Side chains at the interface of a minibinder for Hcp

The starting design is a 65-residue minibinder that lays two helices across the strands of its target, the type VI secretion system tube protein Hcp from Gammaproteobacteria. All structures here are computed, so every effect on binding is a prediction and not a measurement.

Target sequence: MAYDSYMQVSNGIEGESTAKGYEKWIKLYSYSFSSSNPSTVSSGSTGLSSGRTSVSSFSCTMKREKATPQLFGFMTSGQHIDKIIVHLTKNVGAKGAVQKPFEIYTFDNCLVEHVDWSGSGGEDEPFSNVSFAYAKVTVHYEQQDTKGGTVGKPVEASFDQTTVEVA

Starting binder sequence: SNAASDRLIMLMVALFEQFVRENGATEDSADQFLEDMLAGNPGMSPAQRRRLEREVREIARRAQQ

Predicted complex (target, then binder):
């Protein structure tokens, strides 16, 4: 089954997606959760500092687009992002139909940690690896039947690093 | 280290525990949950996948007793 992922970033950052229902979102090509041990200087703006607390980060790959330099600017200035939302959709409907997400990650109080700009000359579209730290992540999940209808009650779980609780 | 990967698995396990609390569990619903988590996280290592599967199936087994 084919899956797609889209990211929305607050604070005026817009992507170039033209996918129906995800206009101006950022299309993601890979993502992973990672742990970082940033210096206490780099993590202070998220409201959590000092004390050897491990900070979770979210890493992803996007094609270079207009959002990329905006994210780079946020990284270098240390500017805060209120919310980042990632939707995961199954590509099971007719082409052009709006797909309902089965999984939604919401990251609160984010700081861009890394933006790389890599590319090759000529033929390939360049990709950027982007990562951000967050204070809280919430995952919303619902099972879908083979036609995309919701099965049962949706559920969610979250992890909040601002309480100085480490799992 | 593997702290972030452990945190991801713990979050998914907590999510499934809530799923079982709200919806109950069957082998089919546990299989679908695992498929959805793996599909949504293609960078998950084989070890992470095995751990998640073990945890989810154990929760489902306990819930059916």
């Amino acid at each position: 089954m084919a899956y797609d992922s889209y990211m929305q970033v607050s604070n005026g950052i817009e992507g170039e997606s033209t996918a129906k229902g995800y206009e101006k979102w950022i299309k993601l090509y890979s993502y992973s959760f990672s742990s970082s041990n940033p210096s206490t200087v780099s993590s202070g703006s998220t409201g959590l500092s000092s004390g050897r607390t491990s900070v979770s980060s979210f890493s992803c790959t996007m094609k270079r687009e207009k959002a990329t330099p905006q994210l780079f600017g946020f990284m270098t200035s240390g500017q805060h992002i209120d919310k980042i939302i990632v939707h995961l959709t199954k590509n099971v409907g007719a082409k052009g139909a709006v797909q309902k997400p089965f999984e939604i990650y919401t990251f609160d109080n984010c700081l861009v940690e890394h933006v790389d700009w890599s590319g090759s000359g000529g033929e390939d579209e360049p990709f950027s690896n982007v990562s951000f730290a967050y204070a809280k992540v919430t995952v919303h999940y619902e099972q879908q039947d083979t036609k995309g209808g919701t099965v049962g009650k949706p559920v969610e779980a979250s992890f909040d690093q601002t309480t100085v609780e480490v799992a | 280290s593997n702290a972030a990967s452990d945190r991801l698995i713990m979050l998914m396990v907590a999510l499934f525990e809530q799923f079982v609390r709200e919806n109950g569990a069957t082998e089919d619903s546990a299989d679908q949950f695992l498929e959805d988590m793996l599909a949504g996280n293609p960078g998950m290592s084989p070890a992470q996948r095995r751990r998640l599967e073990r945890e989810v199936r154990e929760i489902a087994r306990r819930a059916q007793q």

On the binder's first helix, Leu8 meets target Phe33, while Leu11, Leu15 and Phe19 cover a largely nonpolar patch that includes target Val139, Tyr141, Val155 and Ala157. Binder Glu22 forms a salt bridge with target Lys153. On the second helix, binder Phe33, Asp36 and Met37 gather around target Tyr141.

Swaps always refer to the binder. Each variant is made from, and compared with, the parent sequence, meaning the best design up to that point.

Q: In which direction does predicted affinity move with p.Arg7Met, p.Gln18Lys and p.Ser29Gly?

A: Sharply downward. In the parent sequence, binder Arg7 hydrogen-bonds to target Ser56 and rests against target Phe159. Binder Gln18 lies on target Val155 and bonds to the backbone of target Glu156, and the backbone of binder Ser29 bonds to target Gln143. The swaps relocate a positive charge and put a flexible glycine in the second helix. The variant cannot be placed reliably on Hcp, so there are no new contacts to explain the loss.

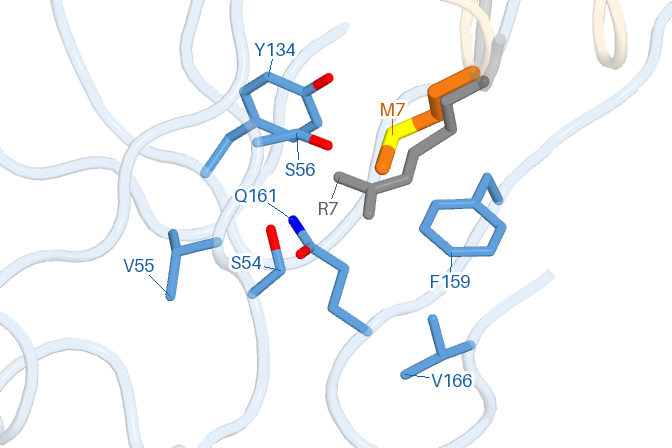
The p.Arg7Met swap overlaid on the parent pose near target Ser56 and Phe159, with the old side chain gray, the new one orange and target residues blue. In every panel, a dashed line is a polar contact in that particular model; the text goes by what most predictions agree on, which may be fewer bonds.

Q: Consider p.Leu15Glu, p.Glu22Asp and p.Ser29Thr. Do they raise, lower or preserve modelled binding?

A: They lower it greatly, leaving no dependable bound arrangement. Binder Leu15 normally nestles among target Val139, Tyr141, Val155, Glu156 and Ala157, where burying a carboxylate would probably be costly. However, the shorter Asp22 could also strain the binder's salt bridge to target Lys153, and threonine is a poor helix former, so the blame may be shared.

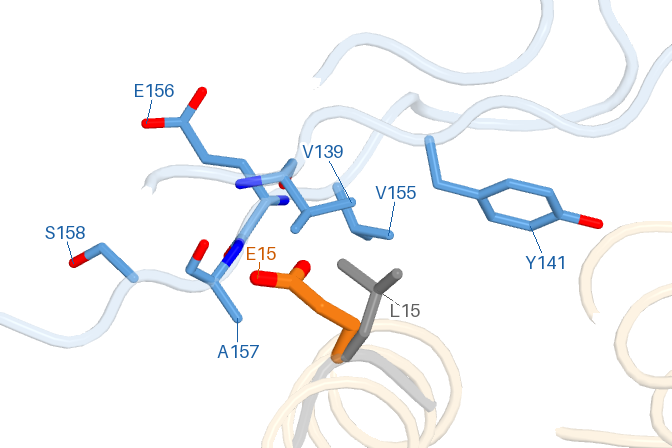
The p.Leu15Glu swap overlaid on the parent pose, with target Val139, Tyr141, Val155 and Ala157.

Q: How is predicted binding affected by p.Met37Asn?

A: Very negatively. Binder Met37 reaches from the second helix to target Glu103 and Tyr141, and with asparagine there the binder's position becomes uncertain. A short, polar amide probably cannot replace the long, pliable, nonpolar surface that methionine offers the tyrosine ring.

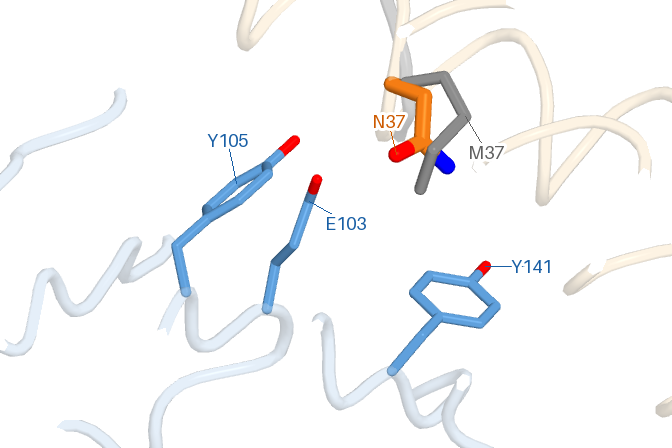
The p.Met37Asn swap overlaid on the parent pose, with target Glu103, Tyr105 and Tyr141.

Q: Is the p.Phe33Ile variant expected to be a better binder than the parent sequence?

A: No, a far poorer one. Binder Ile33 still touches target Tyr141, but contacts shift elsewhere. Binder Arg7 and Ser29 lose their hydrogen bonds to target Ser56 and Gln143, and binder Glu22 leaves target Val155. In exchange, binder Met12 meets target Val139, and binder Gln32 bonds to target Gln143 and the backbone of target Gln144. The aromatic ring may seat the helices in a way that the smaller, branched isoleucine cannot.

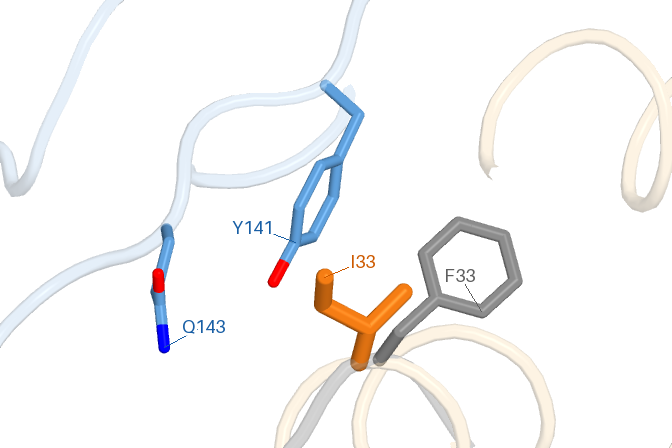
The p.Phe33Ile swap beside target Tyr141 and Gln143.

Q: Can p.Ala4Leu, p.Gln32Leu and p.Gly40Leu be regarded as beneficial for engaging the target?

A: No, they are predicted to be highly detrimental. Binder residue 4 trades target Ser34 and Ser35 for target Phe33, and binder Leu32 stays on target Gln143. Binder Leu40 keeps the backbone bond to target Tyr31 and adds packing against target Tyr3, Tyr31, Leu88, Phe102 and Glu103. Yet binder Arg7 and Gln18 lose their hydrogen bonds, and binder Phe19 comes off target Tyr141. The added bulk may create local contacts at the expense of the overall fit.

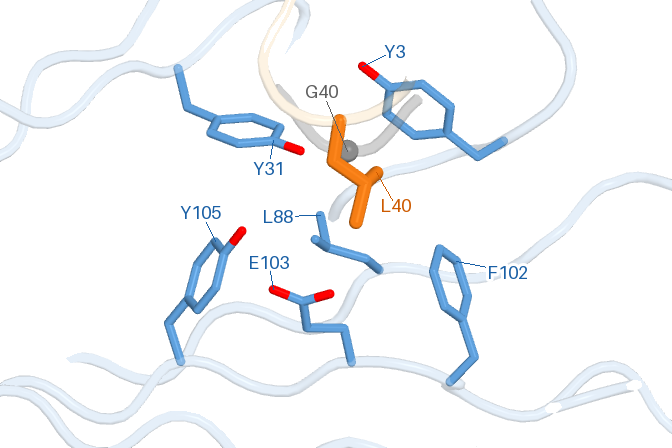
The p.Gly40Leu swap among target Tyr3, Tyr31, Leu88, Phe102 and Glu103.

Q: Is computed binding worse or better with p.Gln18Phe?

A: Neither; it is about the same, and the swap is not kept. Binder Phe18 stays on target Val155 and reaches target Ala157 and Ala167, but gives up the hydrogen bond to the backbone of target Glu156. The extra packing plausibly offsets the lost bond.

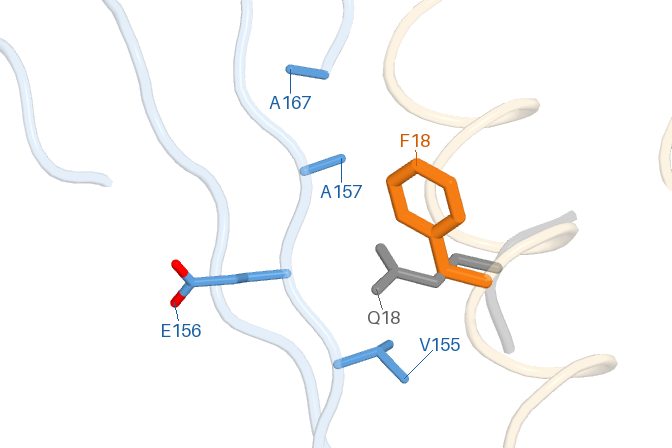
The p.Gln18Phe swap with target Val155, Glu156, Ala157 and Ala167.

Q: Which way does modelled affinity go with p.Leu8Phe, p.Phe19Asp and p.Asn23Glu?

A: Steeply downward, and no trustworthy complex emerges. In the parent sequence, binder Leu8 touches target Phe33, binder Phe19 covers target Tyr141, Gln143 and Val155, and binder Asn23 bonds to the backbone of target Lys153. Replacing an interface ring with a small charged group is a likely cause, though crowding at position 8 or loss of the amide at 23 could contribute.

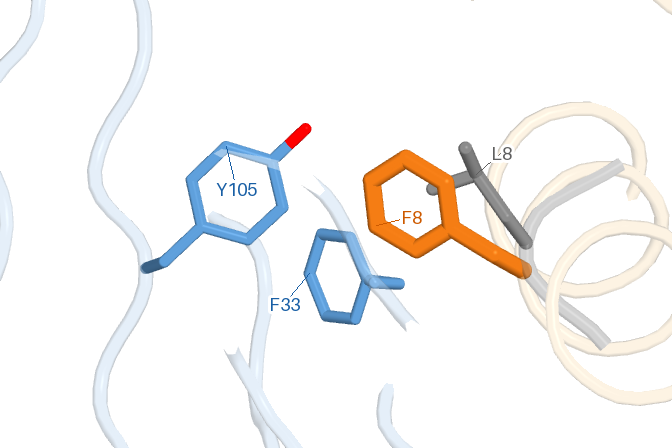
The p.Leu8Phe swap overlaid on the parent pose, with target Phe33 and Tyr105.

Q: Take p.Leu11Phe, p.Gln32Arg and p.Asp36His. Do they raise, lower or preserve predicted binding?

A: They lower it severely. Binder Asp36 ordinarily forms a salt bridge with target Lys90, leans on target Phe102 and hydrogen-bonds to target Tyr141. Histidine removes that negative charge, while binder Arg32 adds a positive one a helical turn away. Binder Phe11 may also be too large for leucine's place by target Val139 and Ala157. These remain guesses, since the swaps come together and the variant's placement is unreliable.

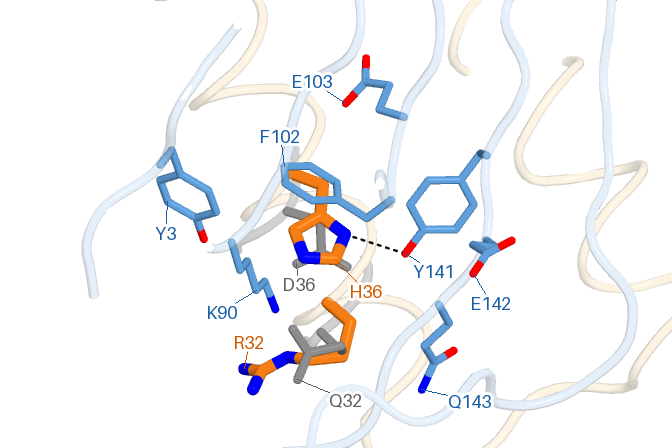
The p.Asp36His and p.Gln32Arg swaps with target Lys90, Phe102, Tyr141 and Gln143.

Q: How does p.Leu11Lys affect computed binding?

A: Negatively, by a wide margin. Binder Leu11 sits against target Val139, Ala157 and Ser158, whereas the lysine variant finds no convincing seat. This mostly nonpolar site probably offers a charged amine little in return for the water it must shed.

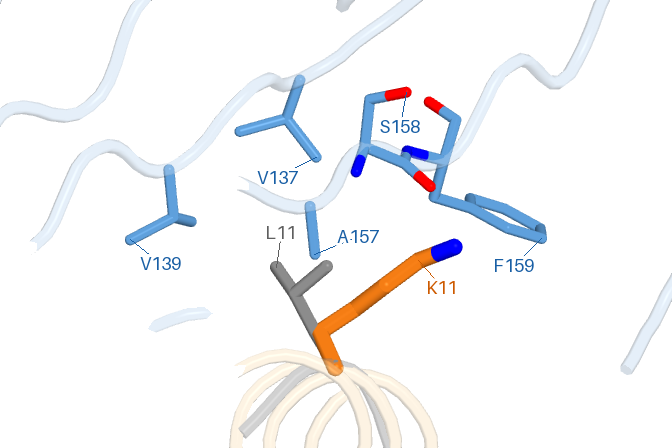
The p.Leu11Lys swap overlaid on the parent pose, with target Val139, Ala157 and Ser158.

Q: Is the p.Gly43Ala variant a better predicted binder than the parent sequence?

A: Yes, and it becomes the new parent sequence. Binder Gly43, in the loop after the second helix, has no consistent target contact, and alanine only grazes target Ser32. Binder Gln18 even loses its bond to the target Glu156 backbone, and binder Met37 its contact with target Glu103. The contacts do not explain the gain, though alanine may steady the loop by restricting its backbone.

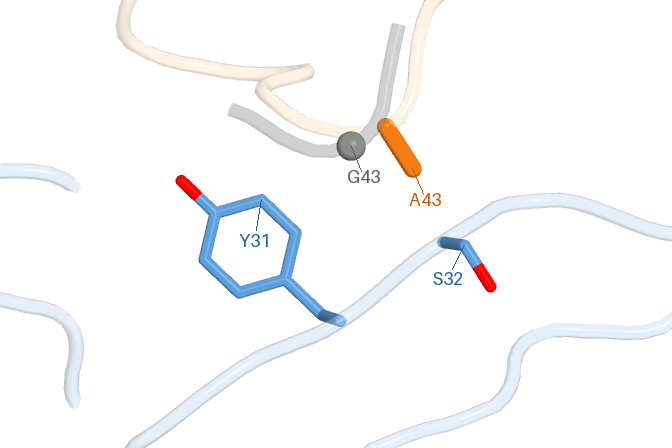
The p.Gly43Ala swap near target Tyr31 and Ser32.

Q: Can p.Ala3Pro be counted as beneficial for modelled binding?

A: No, it is detrimental. Binder Ala3 makes no lasting contact with Hcp. Proline just brushes target Ser54, and binder Met10 picks up target Val166, neither of which accounts for a decline. Proline's rigid ring may alter the start of the first helix.

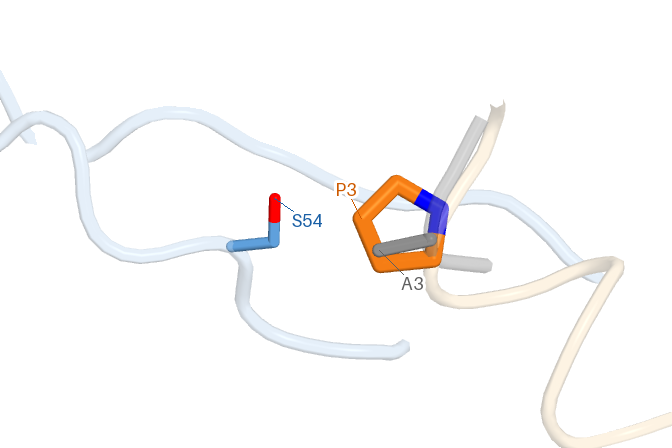
The p.Ala3Pro swap near target Ser54.

Q: Is predicted binding worse or better with p.Arg7Met, p.Gln18Lys and p.Arg21Glu?

A: Better, and all three join p.Gly43Ala in the parent sequence. Binder Arg7 by now only rests on target Phe159, while methionine meets both target Phe33 and Phe159, a good setting for a flexible nonpolar chain. Binder Lys18 stays on target Val155 and restores the bond to the target Glu156 backbone. Binder residue 21 has no regular target contact before or after, and no single swap can claim the gain. The first two also appear in the far poorer first variant, so the surrounding sequence appears to matter.

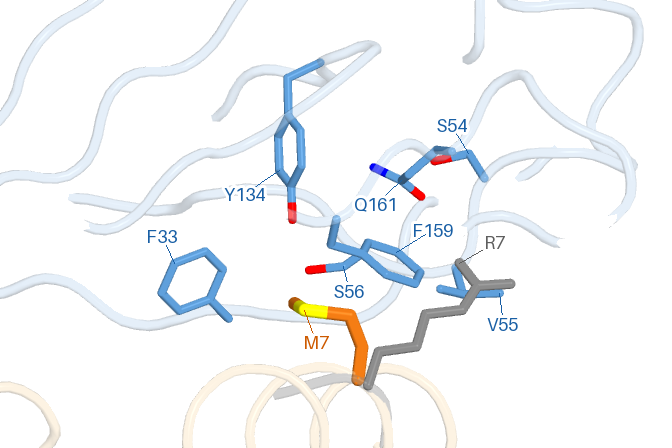
The p.Arg7Met swap with target Phe33, Ser56 and Phe159.

Q: In which direction does expected affinity move with p.Leu11Val, p.Lys18Glu and p.Ser29Leu?

A: Downward. Binder Val11 keeps target Val139 and Ala157 but exchanges target Ser158 for Phe159. Binder Glu18 remains on target Val155 without the bond to the target Glu156 backbone, and binder Leu29 retains its backbone bond to target Gln143. Looser filling by valine and the loss of a hydrogen-bond donor at 18 are both plausible causes.

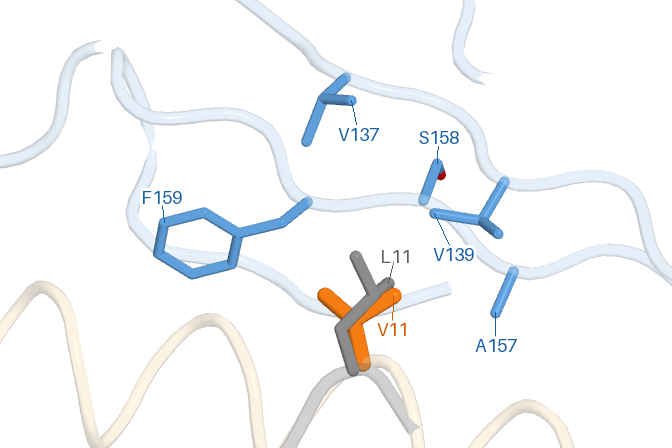
The p.Leu11Val swap with target Val139, Ala157, Ser158 and Phe159.

Q: Consider p.Ser29Gly alone. Does it raise, lower or preserve computed binding?

A: It roughly preserves it, and the parent sequence keeps serine. The hydrogen bond to target Gln143 comes from the binder's backbone, so glycine can make it too. In this background, at least, the serine side chain seems dispensable.

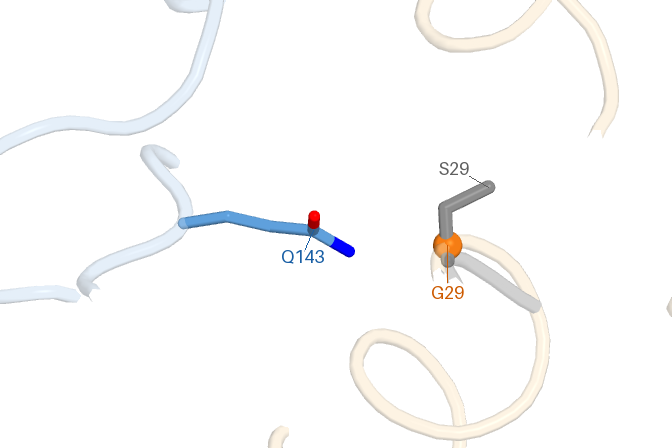
The p.Ser29Gly swap beside target Gln143.

Q: How is modelled binding affected by p.Leu8Gln, p.Asp36Glu and p.Ala43Gln?

A: Negatively, although the contacts give no clear reason. Binder Gln8 still meets target Phe33, binder Glu36 keeps the salt bridge to target Lys90 and the bond to target Tyr141, and binder Gln43 settles against target Ser32. A polar amide may suit the target's phenylalanine less well than leucine does, or the longer acid may fit with some strain.

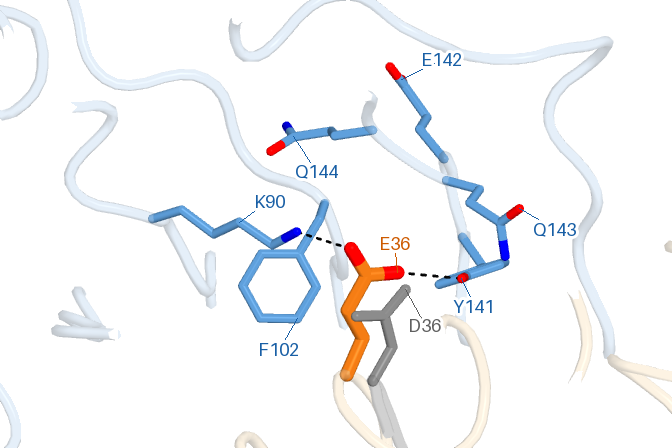
The p.Asp36Glu swap with target Lys90, Phe102 and Tyr141.

Q: Is the p.Met12Phe variant predicted to bind better than the parent sequence?

A: No, they are on par, and methionine stays. Binder Met12 has no persistent target contact, while phenylalanine reaches from the first helix to target Tyr105. That contact may be too peripheral to matter.

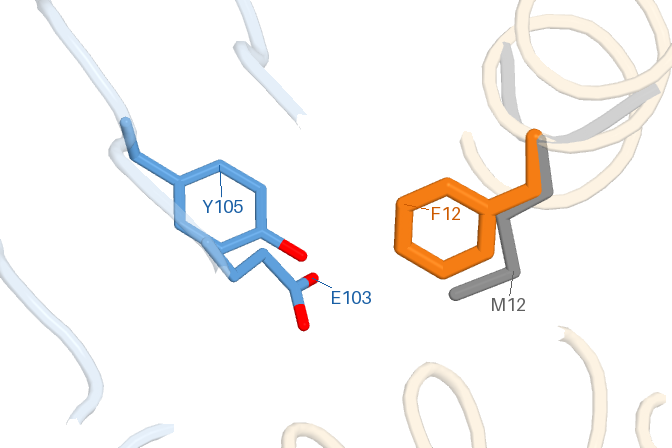
The p.Met12Phe swap near target Glu103 and Tyr105.

The best design overall carries p.Arg7Met, p.Gln18Lys, p.Arg21Glu and p.Gly43Ala. It is predicted to bind far better than the starting design, and its interface is modelled with confidence.

Final binder sequence: SNAASDMLIMLMVALFEKFVEENGATEDSADQFLEDMLAGNPAMSPAQRRRLEREVREIARRAQQ

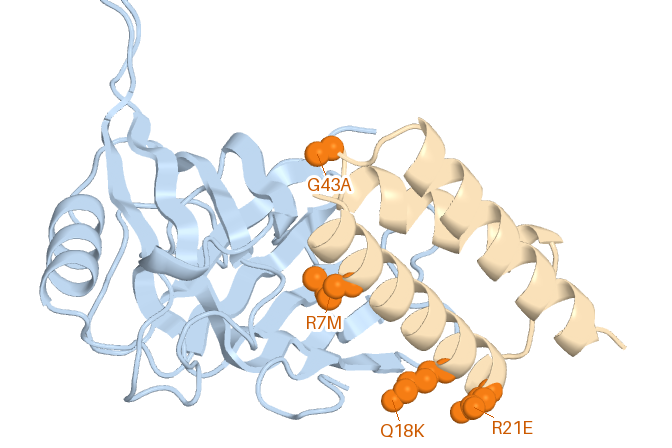
The whole final complex, with Hcp pale blue, the binder pale orange and the side chains that differ from the start as orange spheres.

The predictions favor a first helix with a nonpolar face: binder Met7 and Leu8 by the target's phenylalanines, and binder Leu11, Leu15 and Phe19 over target Val139, Tyr141, Val155 and Ala157. On the second helix, they favor aromatic Phe33 and long, nonpolar Met37 against target Tyr141. Polar contacts border this core, with binder Asp36 and Glu22 pairing with target Lys90 and Lys153, and binder Lys18 and Asn23 bonding to the target's backbone. Alanine is preferred to glycine at binder position 43, while positions 12, 18 and 29 tolerate some change.

The predictions argue against a charge at binder position 11, a short polar residue at 37, isoleucine in place of the ring at 33, and proline at 3. Less directly, the combined swaps warn against acids at binder positions 15 and 19, and against adding bulk merely to touch more of the target.